# Designing a minibinder against an RHS repeat protein

The target is an RHS repeat protein from Pseudomonadota, or possibly one domain of it.

Target sequence: FADALGNKTAYEYKTGQLAKVSHPDKTEERFDYDAEGRLLTHSDGLDRCTTWSYTAAGLLAERIDANEHTLRYRWDKLGRLIGLENENESKATFFYDPVGRLLQETGFDGLVTRYQ

Starting minibinder sequence: MSRKRRMVLLRFRDKFYLVNAMLDDDGNVEVQAFGIDSDTGLPSRFSDEEKEEIAELAREELER

Predicted structure:
């Protein structure tokens, strides 16, 4: 995989934001944004399209993949990720210390991981 | 006090992430422990060293 300076991968920008990635195998990824400059859609090199939506506070709220599977995001007042919920209503959670270091996460399967 | 917060799309080590970044009044950039992998939508945890690099990328986007 070549570097971005004119080797095999090419990047195209519109209005200062990344709009397209062209890969050496001729596949493309495309990125489209809302009027506020937030990512709305991402199409991968296989023409699969993902859509993104945001809370009123501008944080990521939901992702819908090309198979219509959803992922919902929960954030605390400080903008830290505290939860996910997938299309099967399984949940993952994240717990932090007062300075924002990750202390614990619980995966969709209920497995708890603790950090120092 | 004026604080800018945005979910910015960043390229980091050949992957694209949505990162919750905030530029404070002093010009410092705070980034969260997780970036959201744009391909999967799942969080990916950054080390402290990676967070420094991510913060500089985010600064460029927030100032663009």
């Amino acid at each position: 995989f070549a570097d971005a300076l004119g080797n095999k991968t090419a990047y195209e920008y519109k209005t200062g934001q990344l709009a397209k990635v062209s890969h050496p195998d001729k596949t493309e990824e495309r990125f489209d944004y809302d009027a506020e400059g937030r990512l709305l859609t991402h199409s991968d090199g296989l023409d699969r399209c993902t859509t993104w939506s945001y809370t009123a506070a501008g944080l990521l709220a939901e992702r819908i993949d090309a198979n219509e599977h959803t992922l919902r995001y929960r954030w605390d007042k400080l903008g830290r990720l505290i939860g996910l919920e997938n299309e099967n209503e399984s949940k993952a959670t994240f717990f932090y210390d007062p300075v924002g270091r990750l202390l614990q996460e619980t995966g969709f399967d209920g497995l708890v991981t603790r950090y120092q | 006090m004026s604080r800018k917060r945005r979910m910015v799309l960043l390229r980091f080590r050949d992957k694209f992430y949505l990162v919750n970044a905030m530029l404070d009044d002093d010009g410092n950039v705070e980034v969260q422990a997780f970036g959201i992998d744009s391909d999967t939508g799942l969080p990916s945890r950054f080390s402290d060293e990676e967070k420094e690099e991510i913060a500089e990328l985010a600064r460029e986007e927030l100032e663009r």

All structures and binding outcomes described here are computed, not measured.

## Candidate 1: D14L

D14, in a binder loop, lies against the target's F1. Mutating it to leucine replaces a negative charge with a hydrophobic side chain. Predicted binding shows no change from the current lead, which is the starting design.

L14 makes no lasting contact with the target. Although leucine can suit an aromatic neighbor, this one does not settle against F1, and losing that contact appears to cost little.

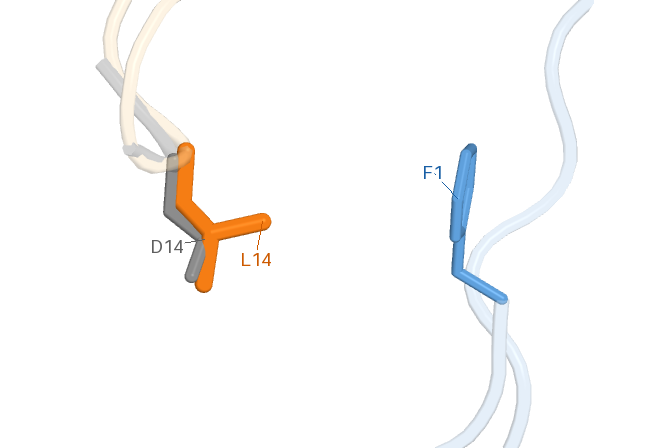
D14L beside the target's F1, with the old side chain in gray, the new one in orange and target residues in blue. Only one of the repeated predictions is pictured each time, with dashes for its possible hydrogen bonds; the text counts only contacts that most of the models share.

## Candidate 2: Q32Y

The binder's loop residue Q32 rests on G79 and R80 of a target loop. As a result of Q32Y, predicted affinity stays about level, and the lead is unchanged.

Y32 keeps those neighbors, adds the target's L78 and hydrogen-bonds to its backbone. Elsewhere, the binder's R5 bonds to the backbone of target G37, and the binder's R6 meets target L59. The additions bring no clear benefit, perhaps because polar groups must give up water to form such bonds.

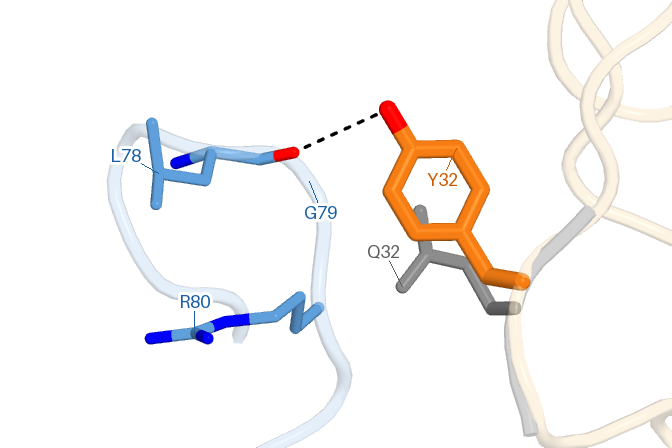
Q32Y with the target's L78, G79 and R80.

## Candidate 3: S38Y

S38 is a small binder loop residue that only grazes the target's H42, W52 and R63. Putting tyrosine there is predicted to be unfavorable, and the mutation is dropped.

Y38 lies against the target's F31, L39, H42 and W52, hydrogen-bonds to H42 and bonds through its backbone to R63. The binder's D39 also moves away from the like charge of target E29. These changes look helpful, but the binder's I36 loses its contact with W52. The large ring may crowd the site and displace packing that matters more.

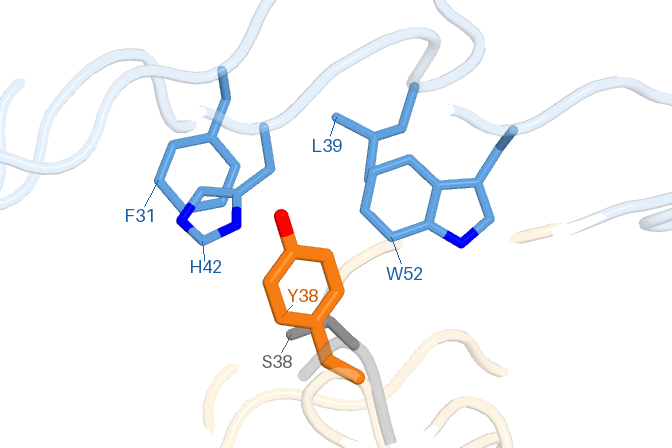
S38Y among the target's F31, L39, H42 and W52.

## Candidate 4: Q32F

This candidate puts phenylalanine in place of the binder's Q32, which sits against target G79 and R80. With Q32F, modelled binding holds steady, so the lead keeps its glutamine.

F32 covers the target's L78, G79 and R80 as tyrosine did, without the hydrogen bond. Since both rings perform about as well as glutamine, extra coverage of this loop seems to be worth little.

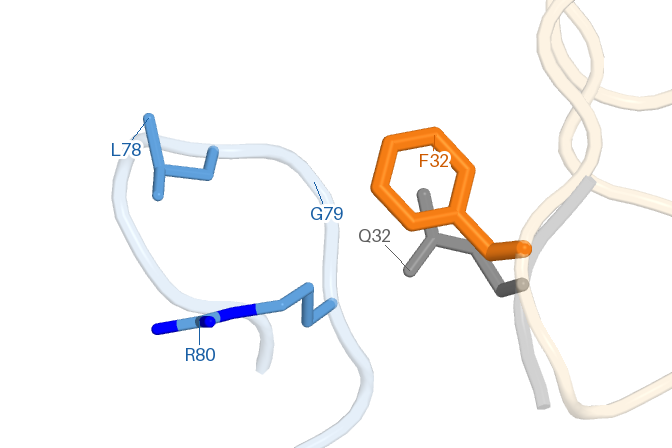
Q32F against the target's L78, G79 and R80.

## Candidate 5: R45N

R45, on the binder's fifth strand, leans on the target's Y115. Shortening it to asparagine gives a predicted regression from the current lead, and arginine stays.

N45 loses Y115 and only brushes the target's L102. Arginine's long chain and flat, charged tip are well suited to lying along an aromatic ring, and asparagine is probably too short to replace that interaction.

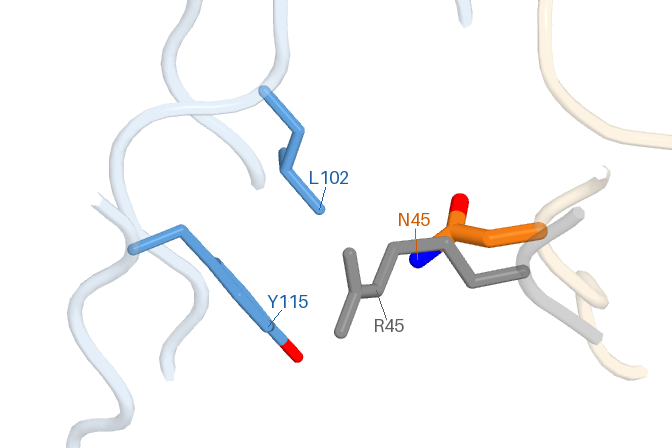
R45N near the target's L102 and Y115.

## Candidate 6: R5Q

On the binder's first strand, R5 touches the target's L59. As a result of mutating it to glutamine, computed affinity neither rises nor falls appreciably, and the lead stands.

Q5 still rests on L59. Both side chains have methylene groups that can meet a leucine, so this contact probably does not depend on the positive charge.

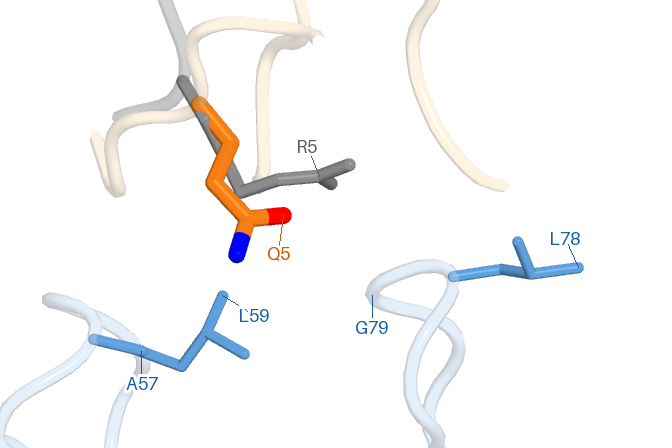
R5Q with the target's A57, L59, L78 and G79.

## Candidate 7: D14N

The binder's D14, next to target F1, now becomes asparagine, which has a similar shape but no charge. The predicted effect on binding is negligible, and the mutation is not kept.

N14 preserves the F1 contact, while the binder's R11 loses its hydrogen bond to target Y11. Together with D14L, this suggests that position 14 needs no charge and that the R11 bond is not decisive by itself.

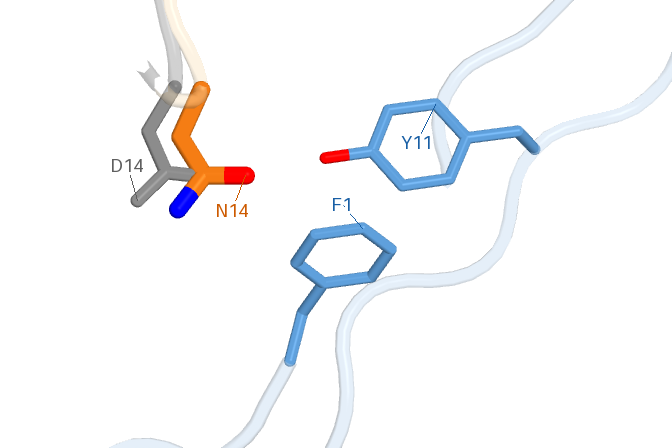
D14N near the target's F1 and Y11.

## Candidate 8: L18N

The binder's L18, on its second strand, nestles against the target's L39 and W52. With L18N, predicted binding weakens, so the lead retains leucine.

N18 leaves W52 and makes only glancing contact with target L39 and L60. The likely cost is twofold: hydrophobic packing disappears, and a polar amide faces a greasy surface that offers little to replace its hydrogen bonds with water.

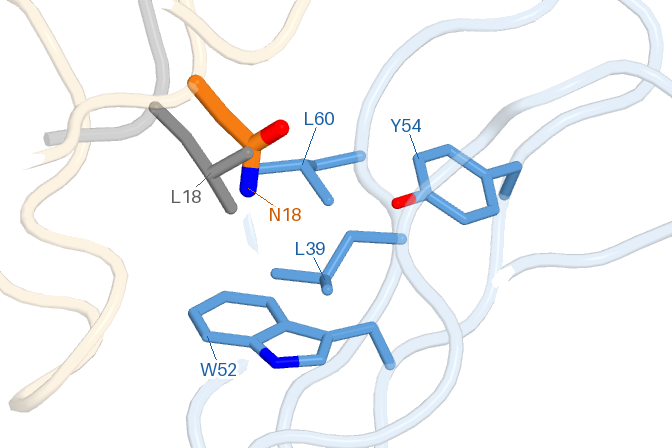
L18N facing the target's L39, W52, Y54 and L60.

## Candidate 9: I36P

I36, on the binder's fourth strand, fits against the target's W52, L60 and Y73. The proline variant is a step back from the current lead in predicted binding and is set aside.

P36 loses that cluster and just skims target H42. The surrounding interface shifts too. The binder's F34 leaves target F94 and L102 for L60 and Y73, its L18 picks up L60, and its Q32 loses target R80. Proline lacks a backbone NH and fits poorly within strands, so distortion probably compounds the loss of the isoleucine.

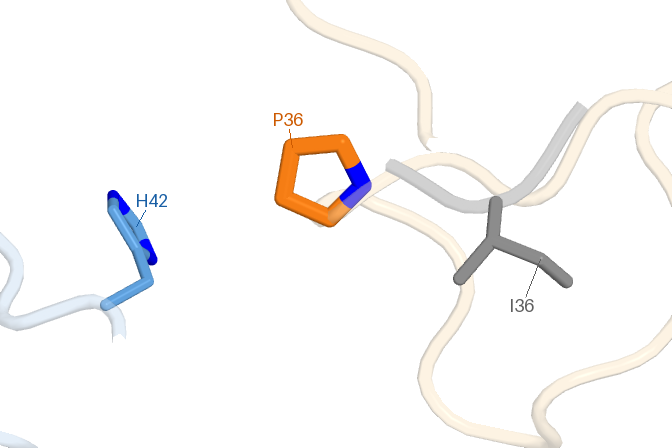
I36P near the target's H42, with the old binder laid onto the new pose.

## Candidate 10: L42Y

L42, on the binder's fifth strand, scarcely reaches the target's L71 and F108. As a result of L42Y, affinity is expected to stay much the same, and the lead does not change.

The longer tyrosine makes fuller contact with both residues, and the binder's L9 gains contact with the target's L18. The contacts do not explain why this added packing brings no advantage.

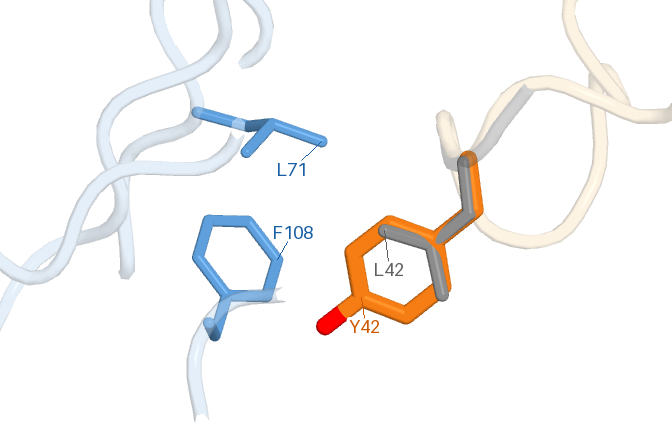
L42Y with the target's L71 and F108.

## Candidate 11: S38V

Here valine replaces the binder's S38, which sits loosely beside target H42, W52 and R63. The prediction is favorable, and the S38V design becomes the current lead.

V38 packs against H42 and W52, and its backbone hydrogen-bonds to R63. The binder's L9 also gains target Y33. Tyrosine made the same contacts at position 38 and more, yet cost the binder's I36 its hold on W52, which valine leaves intact. The site therefore seems to reward a hydrophobic side chain small enough to fit without disturbing its neighbors.

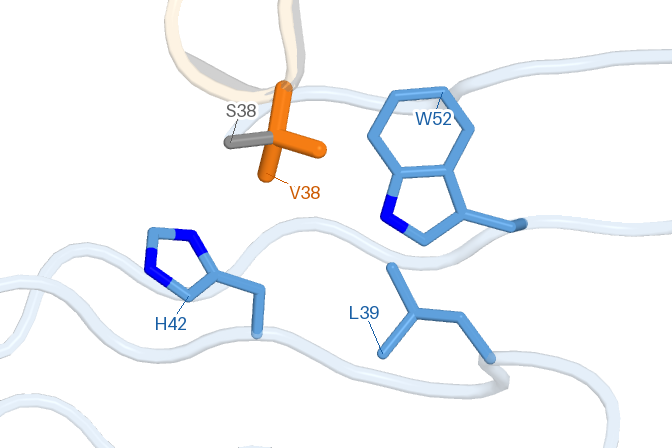
S38V beside the target's L39, H42 and W52.

## Candidate 12: F34L

In the current lead, F34 on the binder's fourth strand lies on a hydrophobic patch formed by target L81, F94 and L102. With F34L, predicted binding improves. The new lead carries S38V + F34L.

L34 touches the same residues. Elsewhere, the binder's R64 gains target Q17, and its Q32 lets go of target R80. Leucine may fit the patch more comfortably than a rigid ring, although the contacts alone do not establish the cause.

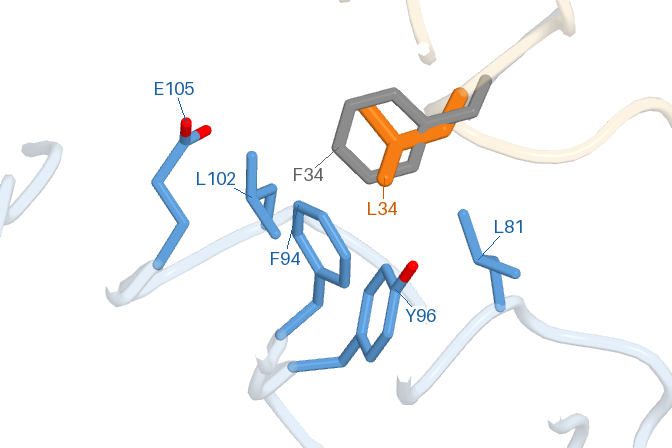
F34L among the target's L81, F94, Y96, L102 and E105.

## Candidate 13: T40Y

The binder's loop residue T40 hydrogen-bonds through its backbone to the target's R63. Swapping in tyrosine leaves predicted binding on a par with the current lead, which keeps threonine.

Y40 makes the same backbone bond, and its ring finds no partner. The binder's V38 loses its own bond to R63, and its R64 loses target Q17, at no evident cost. Position 40 appears to contribute mainly through its backbone.

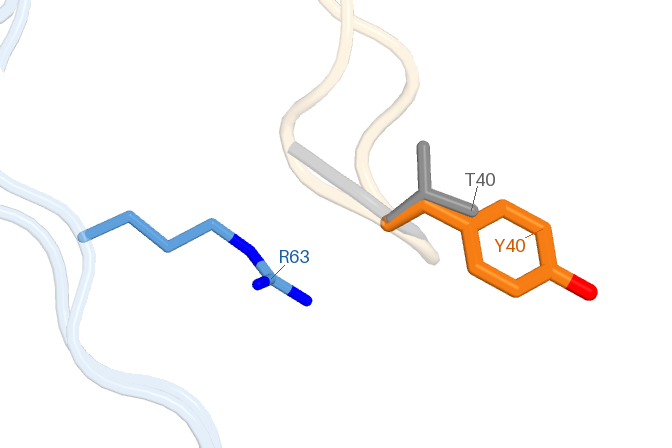
T40Y next to the target's R63.

## Candidate 14: F16S

F16, on the binder's second strand, covers the target's L18, V21 and F31. As a result of F16S, predicted affinity is essentially unchanged, and the mutation is not carried forward.

S16 keeps only F31, while the binder's R11 comes to rest on V21. Removing a ring from a hydrophobic surface would usually carry a penalty. R11 may partly compensate, or this patch may contribute less than its appearance suggests.

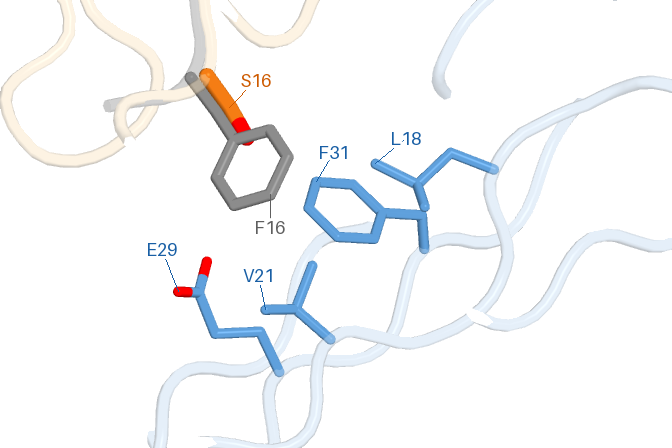
F16S with the target's L18, V21, E29 and F31.

## Candidate 15: N20A

N20, also on the binder's second strand, hydrogen-bonds to the backbone of target G79. Trimming it to alanine has no clear effect on predicted binding, and the lead stays as it is.

A20 cannot make that bond and is only marginally in contact with target L59, W75 and G79. Meanwhile, the binder's K4, R5 and M7 gain contacts with target A57, G79 and L60, respectively. These may offset the loss, or the bond may have been worth little.

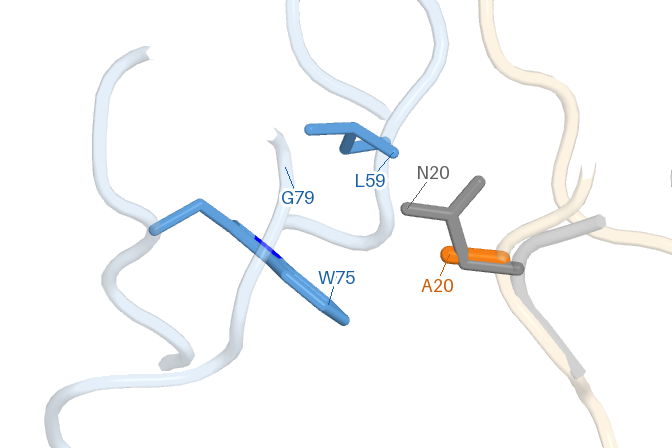
N20A near the target's L59, W75 and G79.

## Candidate 16: G35S

G35, on the binder's fourth strand, has no persistent contact with the target. With G35S, computed binding remains about the same, so glycine is retained.

S35 does not engage the target either. The neighboring binder residue L34 loses target L81 without an apparent penalty. A small side chain seems tolerable here but has nothing to bind.

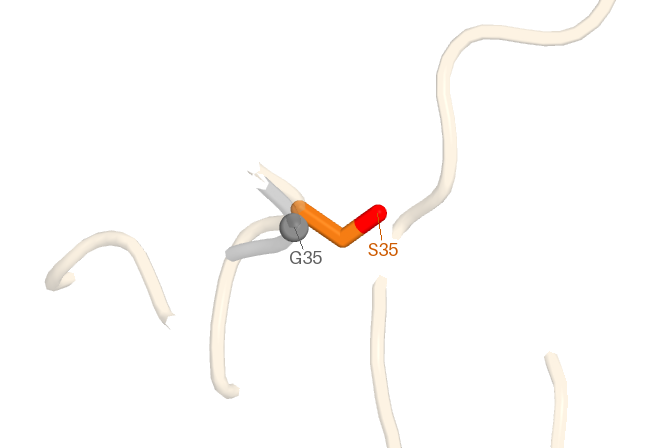
G35S, with no target residue close enough to be drawn.

## The best design

The best design carries S38V + F34L. It is predicted to bind far better than the starting minibinder, and its interface is modelled with confidence.

Final sequence: MSRKRRMVLLRFRDKFYLVNAMLDDDGNVEVQALGIDVDTGLPSRFSDEEKEEIAELAREELER

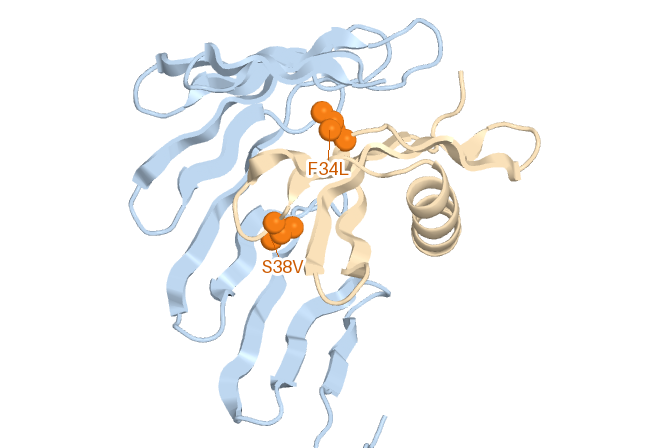
The whole final complex, with the target in pale blue, the binder in pale orange and the side chains changed by S38V + F34L as orange spheres.

## What this target wants from a binder

The predictions favor well-fitted aliphatic side chains on the target's hydrophobic surface. Around target W52, the binder's L18 also reaches L39, its I36 reaches L60 and Y73, and its V38 reaches H42. On the target's L81, F94 and L102 patch, leucine is preferred to phenylalanine at binder position 34. At position 45, a long arginine that reaches target Y115 is preferred to asparagine.

Other contacts persist in the final model, though their positions were never mutated. The binder's M7 meets target Y54, L59 and W75, its L9 meets F31 and Y33, and its P43 meets L81, L84 and F94. The backbone of binder residues 38 to 40 hydrogen-bonds to target R63, and that of G41 to target Y73, which argues for preserving the shape of this segment.

Binder positions 5, 14, 16, 20, 32, 35, 40 and 42 tolerate the substitutions tried without a predicted gain. The models disfavor a small polar residue at 18, proline at 36, a bulky ring at 38 and a short side chain at 45. Overall, they favor filling gaps snugly while preserving neighboring packing, since added contacts alone do not reliably improve predicted binding.